# Swapping residues in a nanobody against a bacterial metallopeptidase family protein

Target: MAEGRGERIVATLDLETFTRLAGAIADELPPRLLRDLNGGISVLPGKKRDGKYYLMGEYIEDPVLGKVIFIHYGSFREILGNAPVEEWEEELRETIVHELRHHVESLAGVDDLSVEEEEELAAEEEENGASSG

Starting nanobody, numbered sequentially along the chain: QVQLVESGGGLVQAGGSLRLSCAASGFTGNQIVLYWYRQAPGKEREWVAAILLPGDITEYADSVKGRFTISRDNAKNTVYLQMNSLKPEDTAVYYCYVFNGRDYWGQGTQVTVSA

Computed backbone of the complex, before any changes:
């Protein structure tokens, strides 16, 4: 029994529930941070690797897709598995805010964020799901 | 209004092929992910394949990878699921699904694969 490498772990959140959670988190964020994110936040079902690491999310600027944040559900499943739902939500919020920082910085340049934008990002980065609002 | 209408289900012998269609309209925003799900009798609904519109990035569940192909027809606002090398285990009601502010599910189309 001890060496069950083939055991399946049931993920705490399924894809459709995870997708709804991503939407709810995005709805709670300050609207200014989402300005000009014309590709939105899209949840993709699969996992994505970068070398040894799973990419949880990515920010992309593309001629066809526009400015978009991808969230890789499969990567969350690999990393979190049956972890409590609170850990899933915390990680998802952190991922969205991390990628959103890339978006905001791309619009303004690294050193040109407005004071309001920097304060809003920092608050979201520090609070990790603290009070929805 | 978002509308999702599946079609193309039917009875097919194991090893055969079938193409499902999802006519999809009424979305807001520049991008959506359209998913195919299936639900076998007595089982929980499970994700099968997804396509990002536009850009046509596709992803597949491991159980169907290499056998199923999701695609779209730009002229018809229709997403297809081409199912090849069908197995009895693929028997299910197939649904298309979109999250666009809220959940939208189609009515489903039955696929039955006989041994």
């Amino acid at each position: 029994m001890a060496e069950g490498r083939g055991e399946r772990i049931v993920a705490t959140l399924d894809l459709e529930t995870f997708t709804r959670l991503a939407g709810a988190i995005a709805d709670e964020l300050p609207p200014r941070l989402l300005r000009d994110l014309n590709g939105g936040i899209s949840v993709l079902p699969g996992k994505k690797r970068d070398g040894k690491y799973y990419l949880m999310g990515e920010y992309i600027e593309d001629p066809v897709l526009g400015k978009v944040i991808f969230i890789h559900y499969g990567s969350f499943r690999e990393i979190l598995g049956n972890a409590p739902v609170e850990e899933w939500e915390e990680e998802l919020r952190e991922t969205i805010v991390h990628e959103l920082r890339h978006h905001v910085e791309s619009l303004a340049g690294v050193d040109d964020l407005s004071v309001e934008e920097e304060e809003e990002l920092a608050a979201e980065e520090e609070e990790n799901g603290a009070s929805s609002g | 209004q978002v509308q999702l209408v599946e079609s193309g289900g039917g009875l097919v012998q194991a090893g055969g092929s079938l193409r499902l269609s999802c006519a999809a309209s009424g979305f807001t925003g520049n991008q959506i992910v359209l998913y195919w799900y299936r639900q076998a009798p007595g089982k929980e609904r499970e994700w099968v394949a997804a396509i990002l519109l536009p850009g046509d990035i596709t992803e597949y569940a491991d159980s169907v990878k290499g056998r199923f192909t999701i695609s779209r027809d730009n002229a018809k606002n229709t997403v297809y699921l081409q199912m090849n090398s069908l197995k009895p285990e693929d028997t299910a009601v197939y649904y298309c699904y979109v999250f666009n502010g809220r959940d939208y599910w189609g009515q489903g189309t039955q696929v039955t694969v006989s041994a």

All structures and binding effects here are computed, not measured.

## The CDRs against the target's loops

Trial 1 makes the swap Q31→K in CDR1. Q31 rests against target G39 and L65 and hydrogen-bonds to the L65 backbone. Does the variant bind more strongly or more weakly?

Prediction: Much more weakly. No reliable binding arrangement emerges, perhaps because a longer, charged side chain fits poorly here.

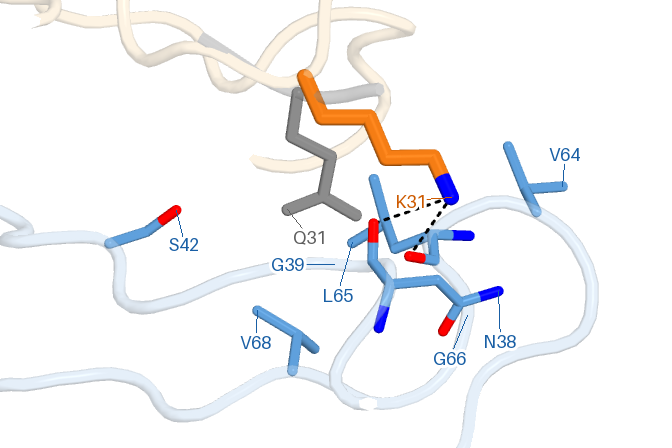
Q31→K near target G39 and L65, with the old side chain gray, the new one orange and target residues blue. Throughout, dashed lines are the polar contacts of just the one model drawn; the description keeps to bonds found in a majority of the models.

Trial 2 tries A50→I in CDR2, where alanine meets target P45. Does this reduce affinity?

Prediction: Yes, sharply. The complex becomes uncertain, suggesting that P45 leaves too little room for a branched side chain.

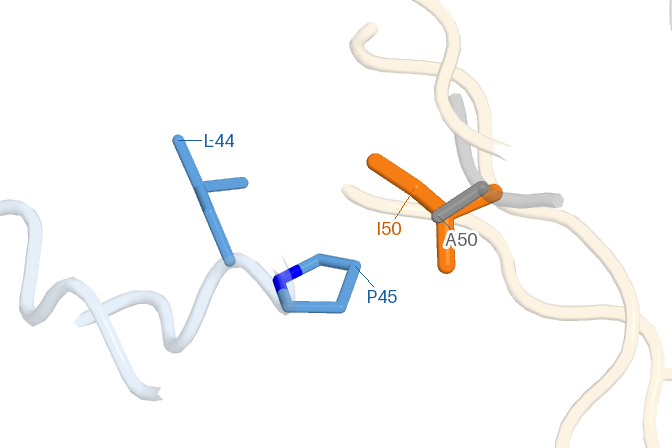
A50→I beside target L44 and P45.

Trial 3 concerns G101 in CDR3, which has no lasting target contact. Suppose G101→R is introduced. What happens to binding?

Prediction: It probably weakens. Arginine finds no steady partner either, so contacts do not explain the loss. The loop may need glycine's flexibility.

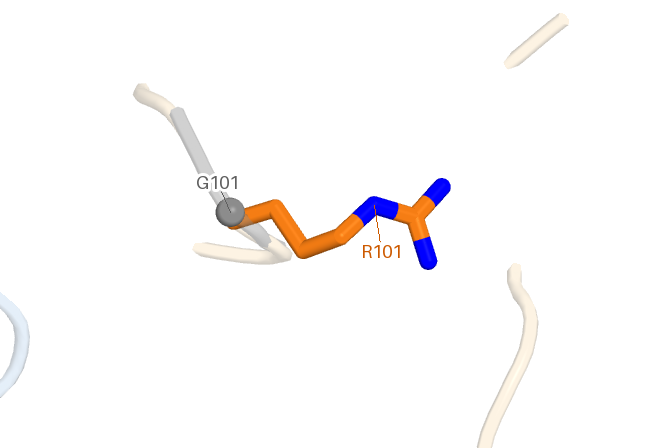
G101→R, with no target residue close enough to draw.

Trial 4 turns to G55 in CDR2, which grazes target V64 and L65. Does G55→V loosen the nanobody's hold?

Prediction: Yes, the hold is reduced. Valine packs against both residues, but binder I57 loses target F70, which may outweigh the gain.

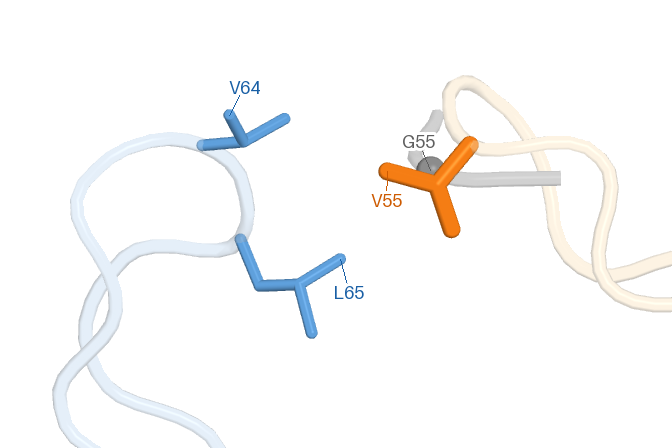
G55→V beside target V64 and L65.

Trial 5 makes Y35→K in CDR1. The tyrosine lies against target L15 and P45 and hydrogen-bonds to the V43 backbone. Is binding up, down or flat?

Prediction: Far down, with no dependable placement on the target. A flexible, charged chain is probably a poor substitute for a ring on this nonpolar patch.

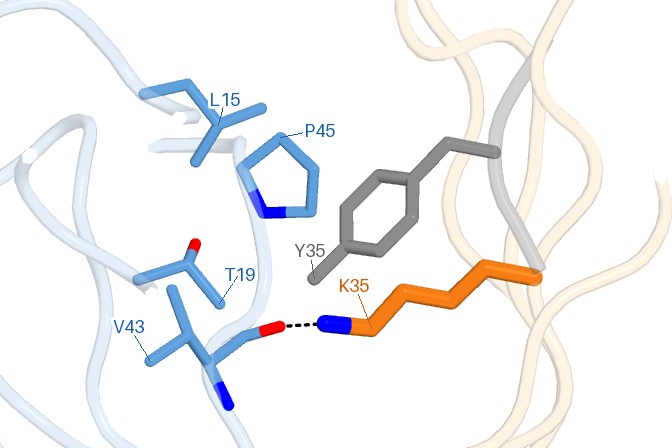
Y35→K among target L15, V43 and P45.

Trial 6 tries N30→S in CDR1, where asparagine hydrogen-bonds to the backbone of target N38. Is this a stronger or weaker binder than the working design?

Prediction: Neither, about on par. Serine only brushes N38, so that hydrogen bond appears dispensable. The starting sequence remains the working design.

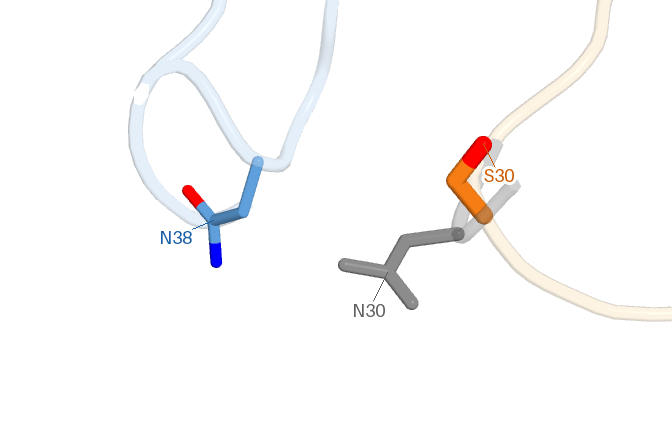
N30→S beside target N38.

## CDR3 against the target helix

Trial 7 makes F99→L in CDR3. The phenylalanine lies over T19, R20 and G23 of a target helix. Does affinity fall?

Prediction: Yes, steeply, and no convincing complex forms. Glycine's lack of a side chain leaves a shallow space on the helix, which a flat ring may cover better than leucine.

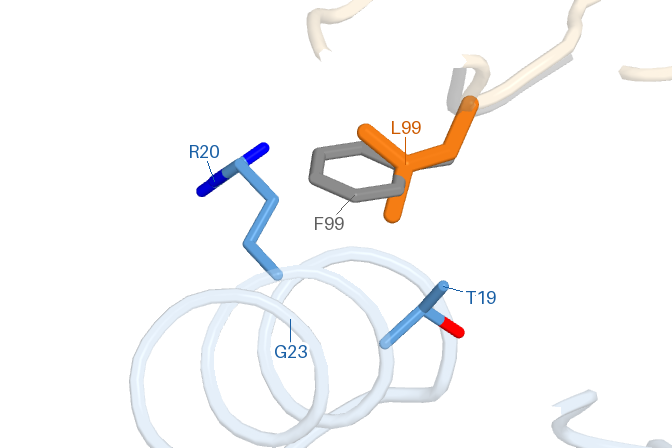
F99→L facing target T19, R20 and G23.

Trial 8 revisits the same helix contact. Suppose the swap is F99→T. What becomes of binding?

Prediction: It likely weakens greatly. The nanobody's position is again uncertain, and small, polar threonine probably replaces little of the ring's surface.

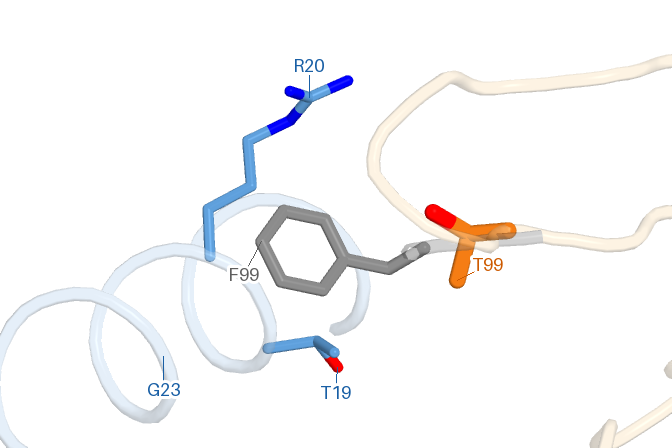
F99→T facing target T19, R20 and G23.

Trial 9 exchanges that aromatic ring for proline. Does F99→P reduce the hold on the target?

Prediction: Yes, severely, leaving no trustworthy arrangement. Proline has little reach and also restricts the backbone, possibly distorting CDR3.

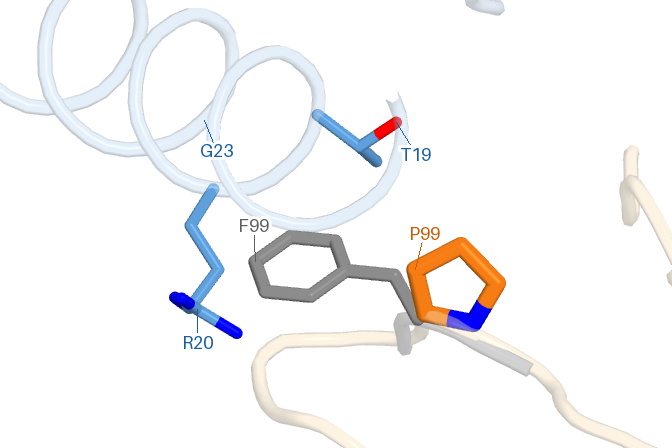
F99→P laid onto the earlier design's pose, near target T19, R20 and G23.

## Around the target's strands

Trial 10 tries I57→W in CDR2, where isoleucine contacts target F70. Does binding go up, go down or stay flat?

Prediction: Down. Tryptophan meets target L44 instead, and binder E59 stops packing against target P45. The extra bulk seems to disturb the neighbouring fit.

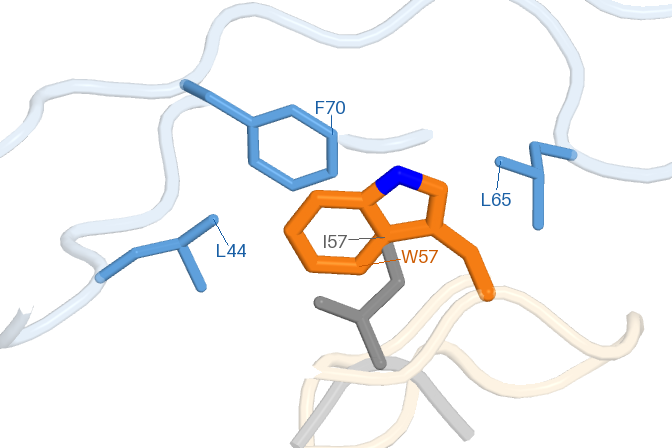
I57→W near target L44, L65 and F70.

Trial 11 makes V33→W in CDR1. Valine only skims the target strand at S42, V43 and L44. Is the variant stronger or weaker?

Prediction: Far weaker, with no credible bound position. Light contact need not mean spare room, and tryptophan probably crowds the strand.

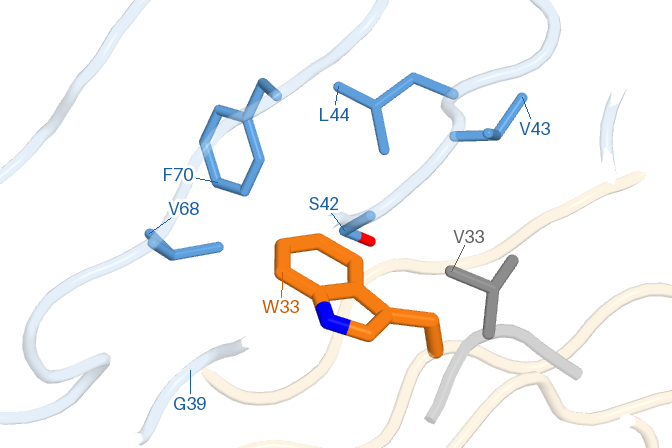
V33→W against target S42, V43 and L44.

Trial 12 returns to binder Y35, with its packing against target L15 and P45 and its hydrogen bond to V43. Does Y35→H lower affinity?

Prediction: No, affinity seems steady. Histidine keeps the packing without the hydrogen bond. Together with the lysine result, this suggests the ring matters more than the hydroxyl. The working design keeps tyrosine.

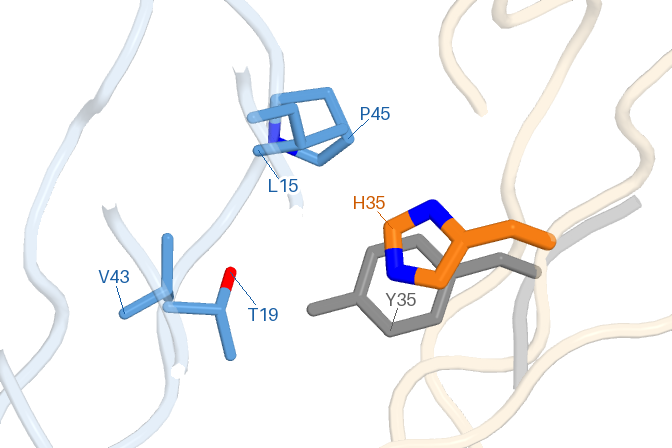
Y35→H among target L15, V43 and P45.

Trial 13 enlarges binder V33 more modestly, at its glancing contact with target S42 to L44. What would V33→L do to binding?

Prediction: It would probably weaken a great deal. Leucine packs against target L44, and binder D62 gains a salt bridge to target K47. However, binder N30 loses its hydrogen bond to target N38, and binder D103 no longer packs against target R20. Even a little added bulk may shift the whole nanobody.

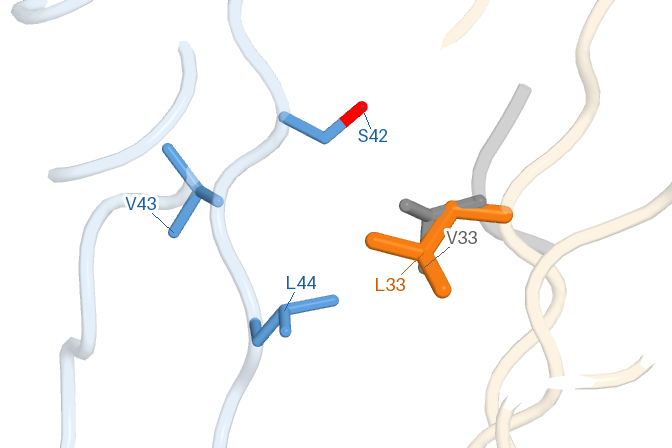
V33→L against target S42, V43 and L44.

## CDR3 and the contacts around target L65

Trial 14 makes N100→I in CDR3, where asparagine has no consistent target contact. Does this loosen the hold?

Prediction: No, the hold becomes firmer, and this variant becomes the working design. Isoleucine has no steady contact either. Binder Q31 even loses its hydrogen bond to target L65, and binder E59 its packing against target P45. The contacts do not explain the gain, though isoleucine might favor a useful CDR3 shape.

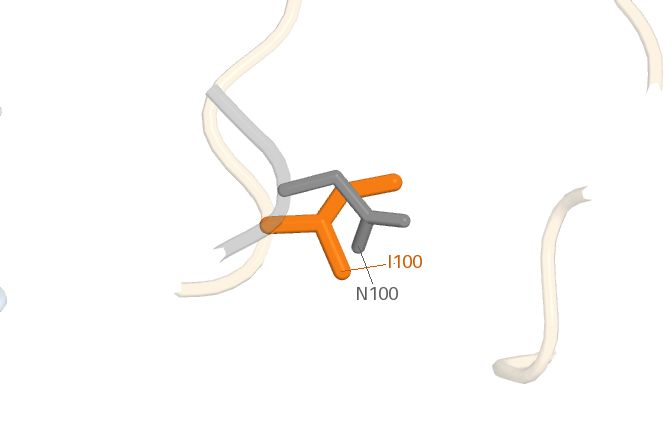
N100→I, with no target residue close enough to draw.

Trial 15 repeats Q31→K with I100 in place, where Q31 now packs only against target G39. Is binding up, down or flat?

Prediction: Down. Lysine touches G39 and L65 and restores the hydrogen bond to the L65 backbone. Binder P54 also meets L65, and binder E59 regains target P45. These additions leave the decline unexplained, though placing a charge beside nonpolar L65 may be costly.

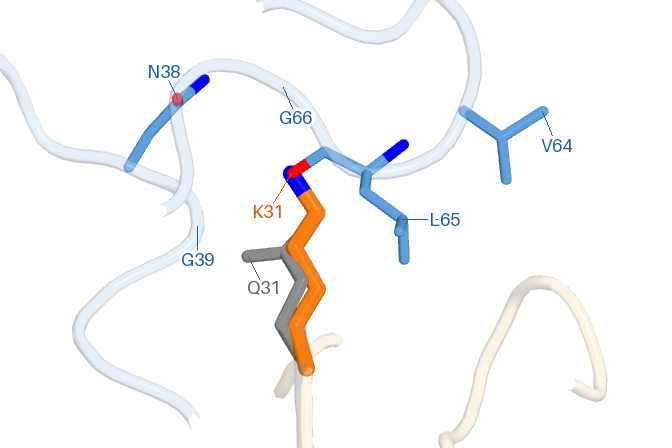
Q31→K near target G39 and L65.

Trial 16 tries F99→V, at the residue covering target T19, R20 and G23. Is the variant stronger or weaker than the working design?

Prediction: Much weaker, with no well-defined complex. Like leucine, threonine and proline, valine lacks the broad aromatic face that this site appears to need.

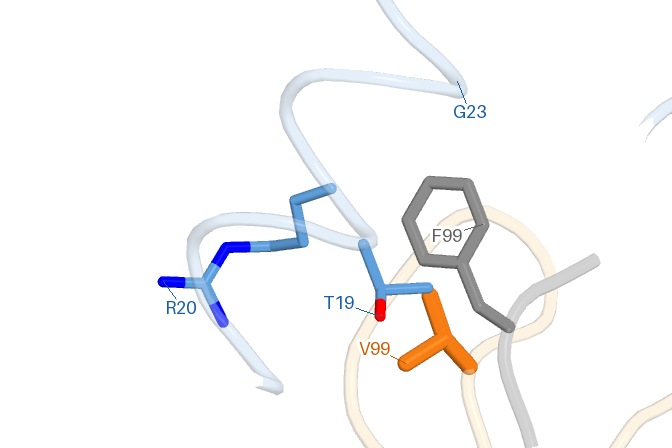
F99→V facing target T19, R20 and G23.

Trial 17 repeats G55→V, now alongside I100. The glycine still makes only faint contact with target V64 and L65. Does affinity decrease?

Prediction: No, it seems to increase, and the swap is kept. Valine packs against L65, while binder L52 loses that contact. Binder N30 gains target L65 and G66, and binder Q31 gains target F70. The same swap is unfavorable with N100, so its value apparently depends on how the rest of the nanobody sits.

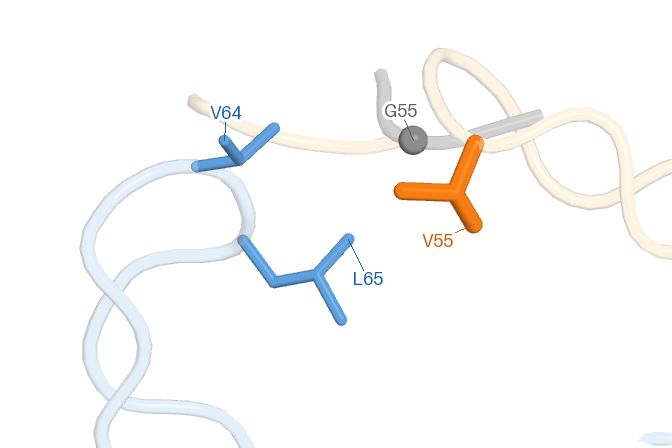
G55→V beside target V64 and L65.

## What the target wants

The best design overall carries N100→I and G55→V. It is predicted to bind far better than the start, with a confidently modelled interface.

Final sequence: QVQLVESGGGLVQAGGSLRLSCAASGFTGNQIVLYWYRQAPGKEREWVAAILLPVDITEYADSVKGRFTISRDNAKNTVYLQMNSLKPEDTAVYYCYVFIGRDYWGQGTQVTVSA

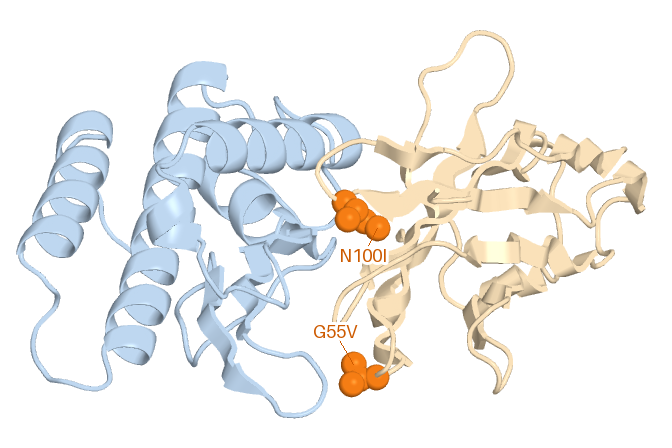
The whole final complex, with the target pale blue, the binder pale orange and the changed side chains as orange spheres.

On the target helix, the predictions favor the aromatic ring of binder F99 over T19, R20 and G23. Nearby, binder D103 pairs with target R20, while framework Y37, R45 and W105 engage target E16, although no trial tests these.

Around target L15, P45 and the adjoining strand, the predictions favor a ring at binder position 35, either tyrosine or histidine, beside framework W47. They also favor the small nonpolar side chains of binder V33 and A50.

Toward target L65 and F70, they favor neutral glutamine at binder position 31, isoleucine over tryptophan at 57, and valine at 55 when I100 is present. Position 30 accepts serine in the starting design. In CDR3, I100 and G101 are preferred despite having no steady target contact.

The swaps to avoid, according to the predictions, are added bulk at binder positions 33, 50 and 57, lysine at 31 or 35, arginine at 101, and loss of the aromatic ring at 99.